Scientist: The target is an AsnC family transcriptional regulator from Sinobacterium: MSINSRLLVLLQQNSRATVTELASQLGVSRITVKEHMQRLEKEAIASYTVKLKDEITAQQVRALVLIAVDQGMMKQLSSQLRGIHSVVALHSISGEYDYAATLCADNTALLDQDIDRISETEGVLRTMTSVILSTKFSR

The starting nanobody, numbered sequentially along its chain, is: QVQLQESGGGLVQAGGSLRLSCKASGIIISDFAMTWYRQAPGKERELVALIYSKGSTNTVDSVKGRFTISRDNVQNTVYLEMNNLKPEDTAVYYCNAKNAREGLNYWGQGTQVTVSS

Folding the sequences together gives this model.
């Protein structure tokens, strides 16, 4: 693997690793690490963020909502759905439905409220909701 | 046999008022988002006002302050109160009932509103 690829793997494992630690693990100088990090932050790394522990998120409820859309409304609809804060992901999909949305809310009442907002948005023809009971794994 | 029957349209002078009604049968309107649309000749149909299943409302900017949507769940009827009418409000007005959770979408046949200058 290239130095850039190896550096990315190390940062994905621990983004708080020091330049000294990264240099030691990569077998290069601190200056070399800094140069590659600056390049990666400019060209490849969109942002740094945090992953919460499972016990913090265990009380949240998640759902998959499939959305059938009036063809003339698809562009407008993705913008409107972005405004619904429980919607954490929206995918264009093939088949019977046009979008798949992943929702995450603090409780079932808030989840249901936002499913209603999706369902009553102009251009939405049909929705199908599956509440996610557990996540078996995630890569 | 779901039916939405619009009424209350007609010819009115600019500055006048009309109240449109949409009587529903075969559905319970509080389970639906109820919307008034309009379509002027040669133009695309456009949303005018909407009352959500939970009762909140939304109106488009071009008619805000002049048009009010409401409903009577006992009479199973949706209303559009139109005040200070302008010639550009001339259109066929359609009632729509939508419940996307059930995949249901129903339309009325429309009522003509003509505003003379």
């Amino acid at each position: 693997m290239s130095i850039n690829s190896r550096l990315l793997v190390l940062l994905q494992q621990n983004s708080r690793a020091t330049v000294t630690e990264l240099a030691s693990q990569l077998g290069v100088s601190r200056i070399t690490v800094k140069e590659h990090m600056q390049r990666l932050e400019k060209e490849a790394i969109a942002s740094y963020t945090v992953k919460l522990k499972d016990e913090i998120t265990a009380q949240q409820v998640r759902a998959l909502v499939l959305i059938a859309v009036d063809q003339g409304m698809m562009k407008q609809l993705s913008s409107q759905l972005r405004g619904i804060h429980s919607v954490v992901a929206l995918h264009s999909i093939s088949g019977e439905y046009d979008y798949a949305a992943t929702l995450c809310a603090d409780n079932t009442a808030l989840l249901d409220q936002d499913i209603d907002r999706i369902s009553e948005t102009e251009g939405v023809l049909r929705t199908m909701t599956s509440v996610i009971l557990s996540t078996k794994f995630s890569r | 046999q779901v039916q939405l029957q619009e009424s209350g349209g007609g010819l009115v002078q600019a500055g006048g008022s009309l109240r449109l009604s949409c009587k529903a049968s075969g559905i319970i309107i509080s389970d639906f988002a109820m919307t008034w649309y309009r379509q002027a000749p040669g133009k695309e149909r456009e949303l005018v006002a909407l009352i959500y299943s939970k009762g909140s409302t939304n109106t488009v900017d071009s008619v805000k302050g002049r048009f009010t949507i409401s409903r009577d769940n006992v009479q199973n009827t949706v209303y559009l109160e139109m005040n200070n009418l302008k010639p550009e409000d001339t259109a066929v007005y359609y009632c729509n009932a939508k419940n996307a959770r059930e995949g249901l979408n129903y339309w009325g046949q429309g009522t003509q509103v003509t505003v003379s200058s």

All structures and binding outcomes here are computed, not measured.

In CDR2, the binder's Ser53 makes two hydrogen bonds to the target's Glu120, one through backbone. Is the predicted effect of p.Ser53Glu enhancing, neutral or detrimental?

Colleague: Strongly detrimental, and no reliable complex emerges. The substitution probably trades a hydrogen-bond donor for a negative charge that Glu120 repels.

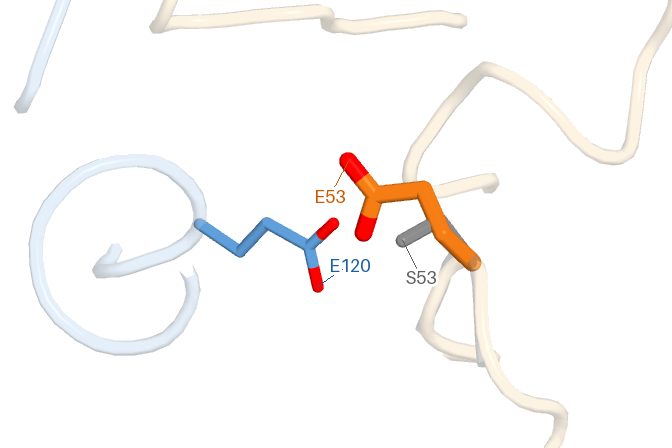
The substitution p.Ser53Glu overlaid on the earlier pose near target Glu120, with the old side chain gray, the new one orange and target residues blue. Dashes in these pictures mark polar contacts in a single prediction; only those that persist from model to model count as bonds in the text.

Scientist: In CDR1, Asp31 has no consistent target contact, while Ala33 rests against the target's Glu120. Is p.Asp31Arg/p.Ala33Leu expected to increase affinity?

Colleague: Yes, and this design becomes the running best. Leu33 still rests on Glu120, Arg31 finds no lasting partner, and framework Leu47 loses contact with target Glu122. Added packing or a charge better suited to this acidic patch could help, but the two substitutions aren't separated.

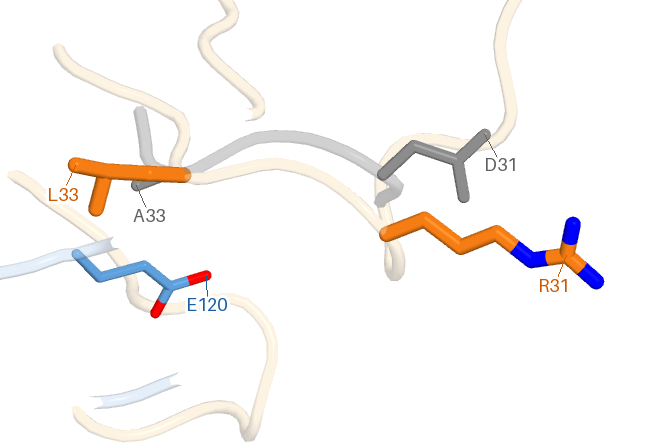
The substitutions p.Asp31Arg/p.Ala33Leu, with target Glu120.

Scientist: Keeping both, take Ser53 and its hydrogen bonds to target Glu120 again. Does p.Ser53Thr predict a stronger binder, a weaker one or no change?

Colleague: Essentially no change, so serine stays. Threonine keeps both bonds and adds packing against Glu120, which suggests the hydroxyl matters more than the extra methyl.

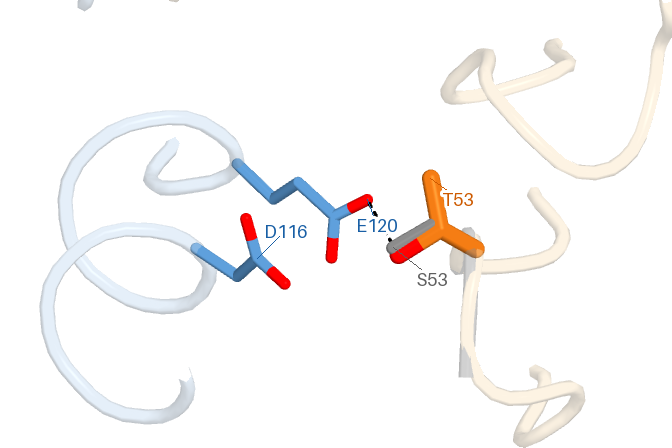
The substitution p.Ser53Thr, with target Asp116 and Glu120.

Scientist: The binder's Leu33 lies against target Glu120. How would you classify the predicted effect of p.Leu33Tyr?

Colleague: Detrimental. Tyrosine still touches Glu120, but Lys98 in CDR3 loses its hydrogen bond to the backbone of target Val124. The larger ring may shift the neighboring loop.

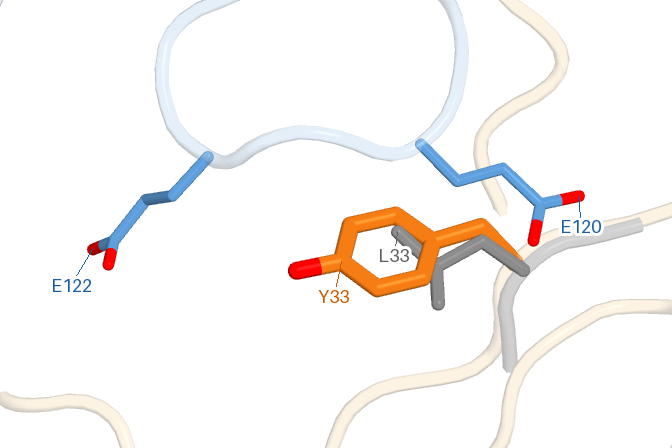
The substitution p.Leu33Tyr, with target Glu120 and Glu122.

Scientist: Next to Leu33, the binder's Phe32 only grazes the same glutamate. Should we expect higher affinity from p.Phe32Asp/p.Leu33Phe?

Colleague: No, a large decrease is expected, with no dependable binding pose. Aspartate brings negative charge near Glu120 and removes a ring that may support CDR1, while Phe33 may crowd the site. Either could be responsible.

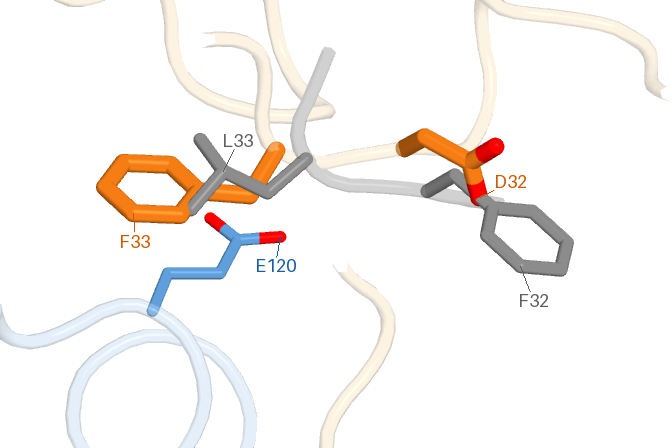
The substitutions p.Phe32Asp/p.Leu33Phe, with target Glu120.

Scientist: The binder's Tyr52 leans on target Glu120, and Ser53 hydrogen-bonds to it. Where does the prediction put p.Tyr52His/p.Ser53Asp: stronger, weaker or unchanged?

Colleague: Much weaker, without a trustworthy complex. Like glutamate earlier, Asp53 would set one carboxylate against another, although histidine's share is unknown.

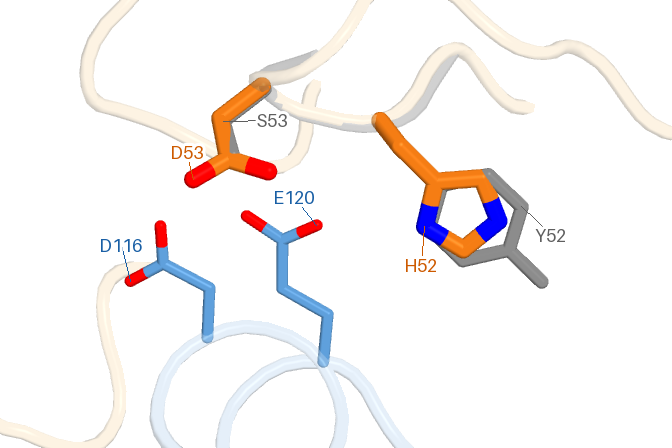
The substitutions p.Tyr52His/p.Ser53Asp overlaid on the earlier pose, with target Asp116 and Glu120.

Scientist: Back at Leu33, which contacts target Glu120, is p.Leu33Arg predicted to be enhancing, neutral or detrimental?

Colleague: Detrimental. Arginine keeps that contact and even forms a salt bridge with target Glu122. The contacts don't explain the drop, though confining a long, charged side chain may cost more than the bridge returns.

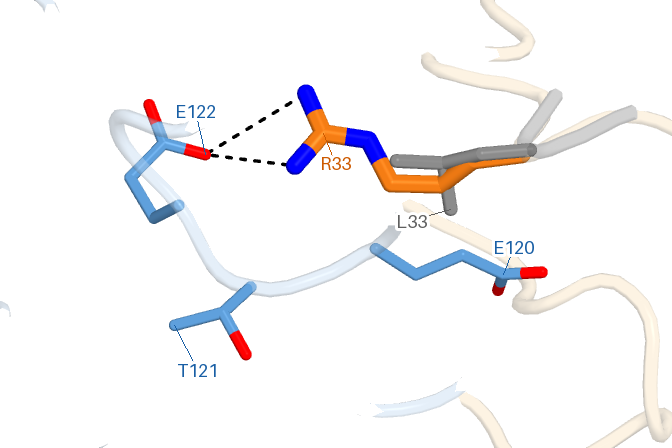
The substitution p.Leu33Arg, with target Glu120, Thr121 and Glu122.

Scientist: And is p.Leu33Gly, which removes that same side chain from beside Glu120, expected to raise affinity?

Colleague: No, little change is expected, and leucine stays. Glycine hardly reaches Glu120, but the binder's Leu47, Tyr52 and Lys54 now meet target Glu122, Arg117 and Gln113, respectively. These contacts may compensate, so leucine's packing looks dispensable.

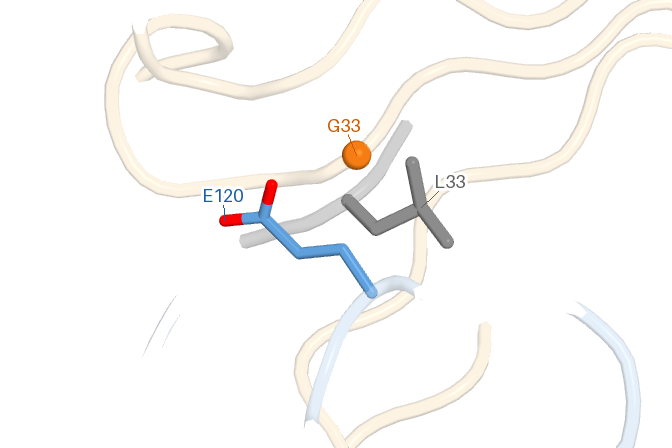
The substitution p.Leu33Gly, with target Glu120.

Scientist: The binder's Phe32 brushes target Glu120, and Gly103 in CDR3 brushes target Arg126. Sort p.Phe32Trp/p.Gly103Ser by predicted binding: stronger, weaker or no change?

Colleague: Far weaker, and the binder finds no convincing placement. Such faint contacts explain little. Either residue might shape its loop, Phe32 through its fit and glycine through its backbone flexibility.

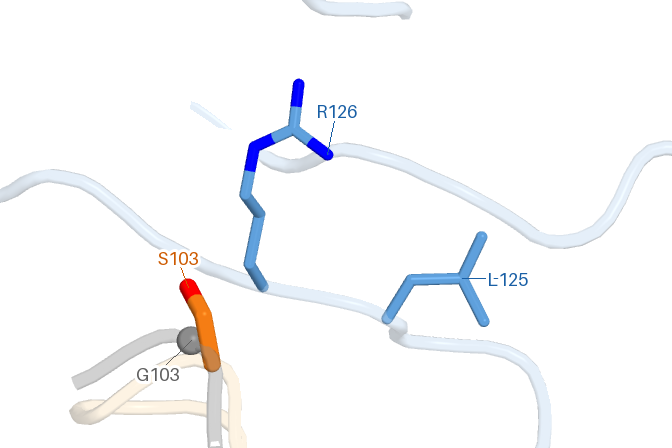
The substitution p.Gly103Ser, with target Leu125 and Arg126.

Scientist: The binder's Leu33 and Tyr52 both sit against target Glu120. How does the prediction classify p.Leu33Lys/p.Tyr52Arg?

Colleague: As detrimental. Both new residues touch Glu120, and Lys33 adds a hydrogen bond to its backbone and a salt bridge to target Glu122. However, the binder's Lys98 loses its bond to target Val124. The earlier result with Arg33 makes Lys33 the likelier cause.

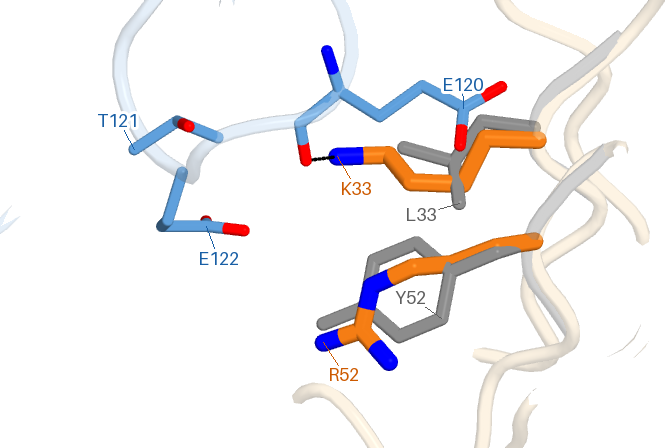
The substitutions p.Leu33Lys/p.Tyr52Arg, with target Glu120, Thr121 and Glu122.

Scientist: Phe32 skims target Glu120, while Tyr52 presses on it. Is an affinity gain expected from p.Phe32Ser/p.Tyr52Leu?

Colleague: No, a large loss is expected. Ser32 and Leu52 make much the same contacts as before, so the cause isn't visible there. Every design replacing Phe32 so far fares badly, hinting at a structural role, but each carries a second substitution.

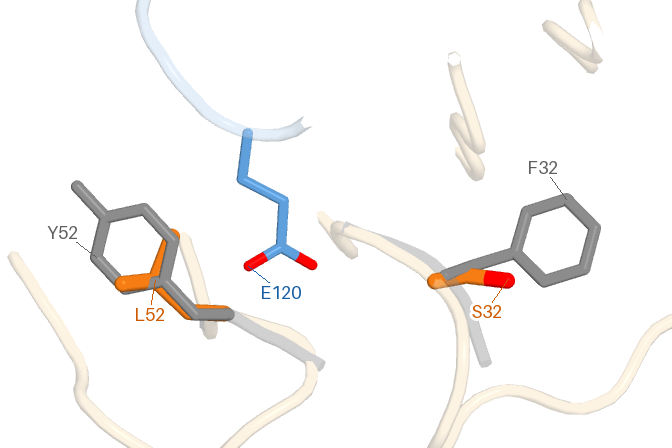
The substitutions p.Phe32Ser/p.Tyr52Leu, with target Glu120.

Scientist: With Tyr52 resting on target Glu120 and Ser53 hydrogen-bonded to it, does p.Tyr52Arg/p.Ser53Thr predict stronger, weaker or unchanged binding?

Colleague: Stronger, making this the running best. Both positions keep their contacts, and the binder's Lys98 gains a hydrogen bond to the backbone of target Ser119. Threonine alone is neutral, which points to Arg52 or the pairing. Positive charge may suit this acidic surface, though Arg52 shows no salt bridge.

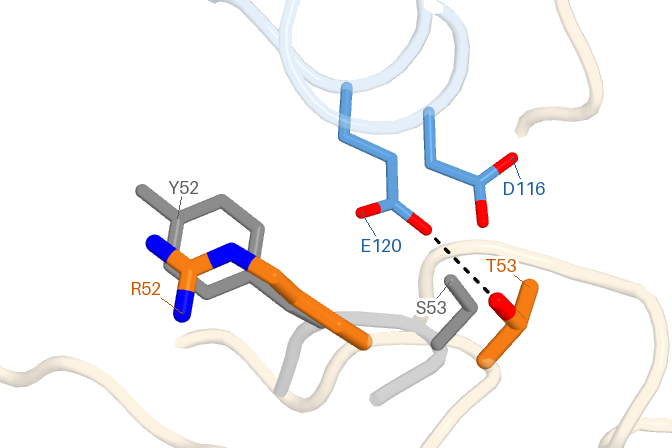
The substitutions p.Tyr52Arg/p.Ser53Thr, with target Asp116 and Glu120.

Scientist: In that design, Lys54 of CDR2 forms a salt bridge with target Asp116. Is the modeled effect of p.Lys54Arg enhancing, neutral or detrimental?

Colleague: Enhancing, so it joins the running best. Arg54 bridges both Asp112 and Asp116 and lies against Gln113 on the target helix. Its broad guanidinium group probably spans aspartates one turn apart better than lysine's amine can. The binder's Thr53 also gains packing on Glu120, while Lys98 gives up its bond to Ser119.

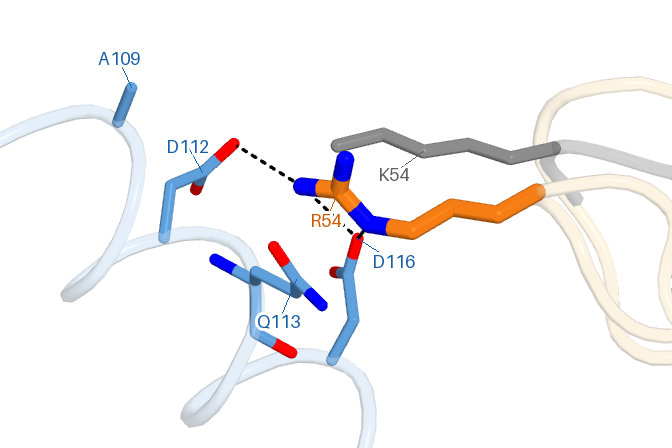
The substitution p.Lys54Arg, with target Asp112, Gln113 and Asp116.

Scientist: Arg54 now holds those two aspartates, and Gly103 lightly touches target Leu125 and Arg126. Is p.Arg54Lys/p.Gly103Ile expected to improve affinity?

Colleague: No, a steep decrease is expected, with no reliable pose. Lysine merely restores the previous running best, which docks well, so Ile103 is the likely cause. A bulky, branched residue may distort CDR3 or collide with the target strand.

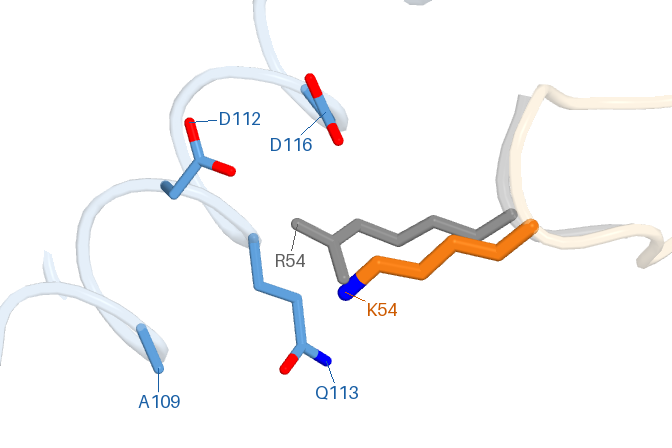
The substitution p.Arg54Lys overlaid on the earlier pose, with target Asp112, Gln113 and Asp116.

Scientist: Ile29 in CDR1 makes no persistent contact with the target. Which predicted bin fits p.Ile29Val: stronger, weaker or no change?

Colleague: No real change, and isoleucine stays. Valine also lies off the interface, where losing one carbon probably matters little.

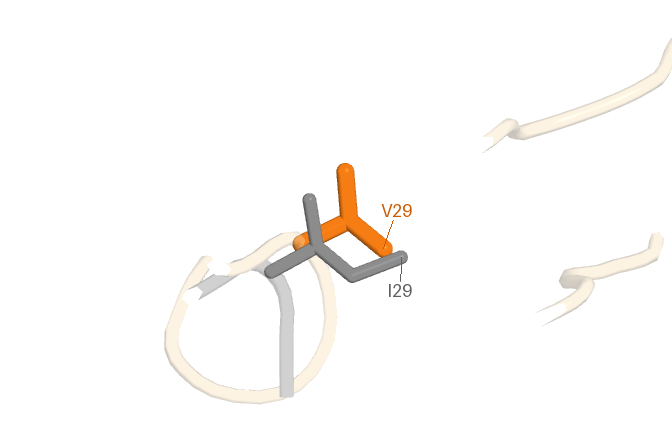
The substitution p.Ile29Val, with no target residue near enough to draw.

Scientist: The binder's Leu33 contacts target Glu120, and Lys98 hydrogen-bonds to the backbone of target Val124. Classify the predicted effect of p.Leu33Lys/p.Lys98Leu.

Colleague: Detrimental. Lys33 stays against Glu120, but Leu98 cannot make the side-chain hydrogen bond and only grazes Val124 and Leu125. The binder's Arg101 loses its bond to the backbone of target Asp112 and gains contact with Ser119. Either substitution could contribute, though a long, positive residue at 33 again accompanies a decline.

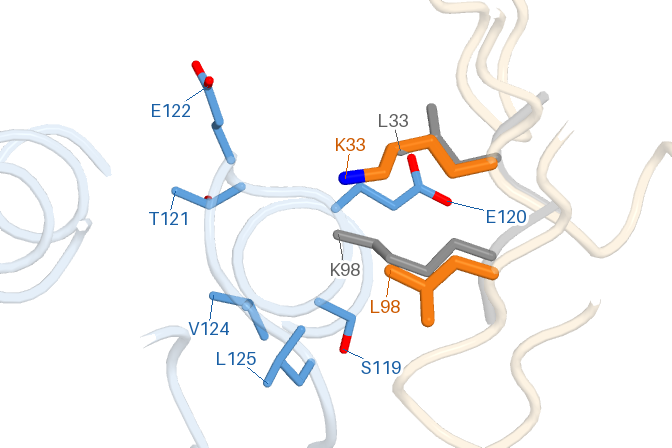
The substitutions p.Leu33Lys/p.Lys98Leu, with target Glu120, Val124 and Leu125.

Scientist: Arg54 engages target Asp112, Gln113 and Asp116, while Lys98 bonds to target Val124. Is p.Arg54Tyr/p.Lys98Leu expected to increase affinity?

Colleague: No, it is expected to stay about level, and neither substitution is kept. Tyr54 trades the salt bridges for packing on target Arg117 and Glu120, and Leu98 again barely reaches the strand. The binder's Arg52 gains a hydrogen bond to the Glu120 backbone, and Arg101 meets Ser119, perhaps offsetting the losses. Since Leu98 is tolerated here, Lys33 looks more suspect in the preceding design.

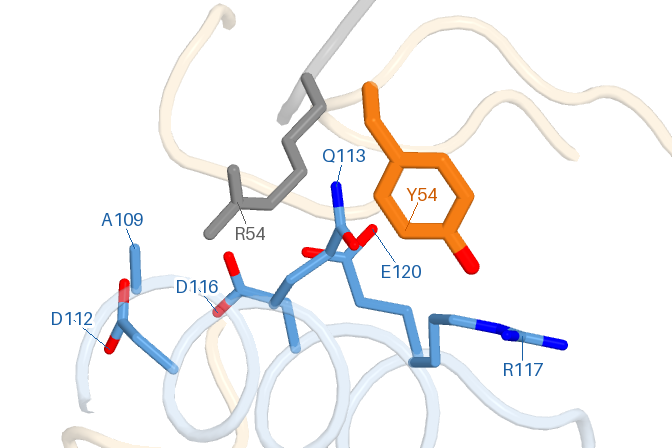
The substitution p.Arg54Tyr, with target Asp112, Asp116, Arg117 and Glu120.

Scientist: Ala100 in CDR3 nestles against target Ser119 and Arg126 and shares a backbone-to-backbone hydrogen bond with Thr127. Does p.Ala100Asp predict stronger, weaker or unchanged binding?

Colleague: Much weaker, with no credible complex. Despite the nearby arginine, a larger, charged side chain probably fits poorly in this close space and disrupts the backbone pairing.

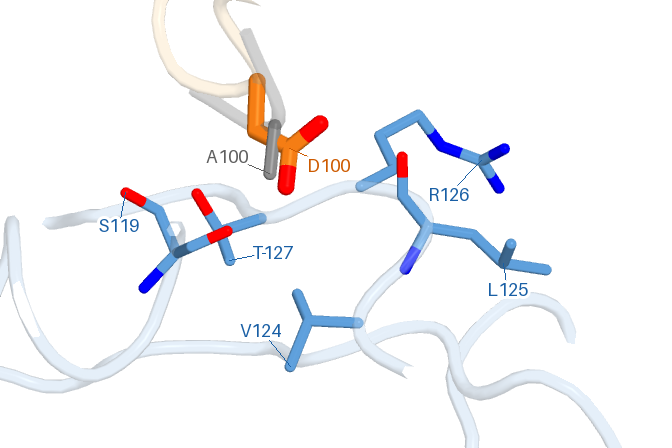
The substitution p.Ala100Asp, with target Ser119, Arg126 and Thr127.

Scientist: Which design is best overall?

Colleague: The one carrying p.Asp31Arg/p.Ala33Leu/p.Tyr52Arg/p.Ser53Thr/p.Lys54Arg, with a confidently modeled interface and much stronger predicted binding than the starting nanobody: QVQLQESGGGLVQAGGSLRLSCKASGIIISRFLMTWYRQAPGKERELVALIRTRGSTNTVDSVKGRFTISRDNVQNTVYLEMNNLKPEDTAVYYCNAKNAREGLNYWGQGTQVTVSS

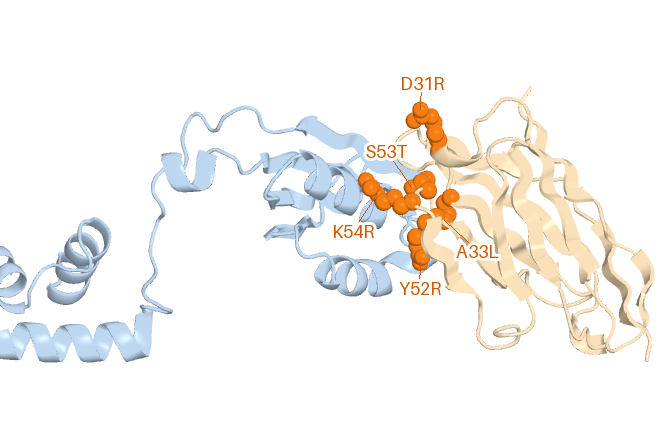
The whole final complex, with the target pale blue, the binder pale orange and side chains that differ from the start as orange spheres.

Scientist: What does this target want from a binder?

Colleague: The predictions favor positive charge and hydrogen-bond donors facing the helix that carries Asp112, Asp116 and Glu120. The binder's Arg54 and Arg101 each bridge both aspartates, although tyrosine at 54 is tolerated alongside Leu98, and Arg101 is never varied. Target Glu120 favors a small hydroxyl residue at binder position 53, with Arg52 beside it and leucine or even glycine at 33. Along the target's strand, a small Ala100 allows backbone pairing with Thr127, while the bond from Lys98 to nearby Val124 appears replaceable.

The predictions disfavor acidic residues at binder positions 53 and 100, and aromatic or long, positive ones at 33, even when they add a salt bridge. Phe32 and Gly103 are best retained, though that evidence comes from paired substitutions.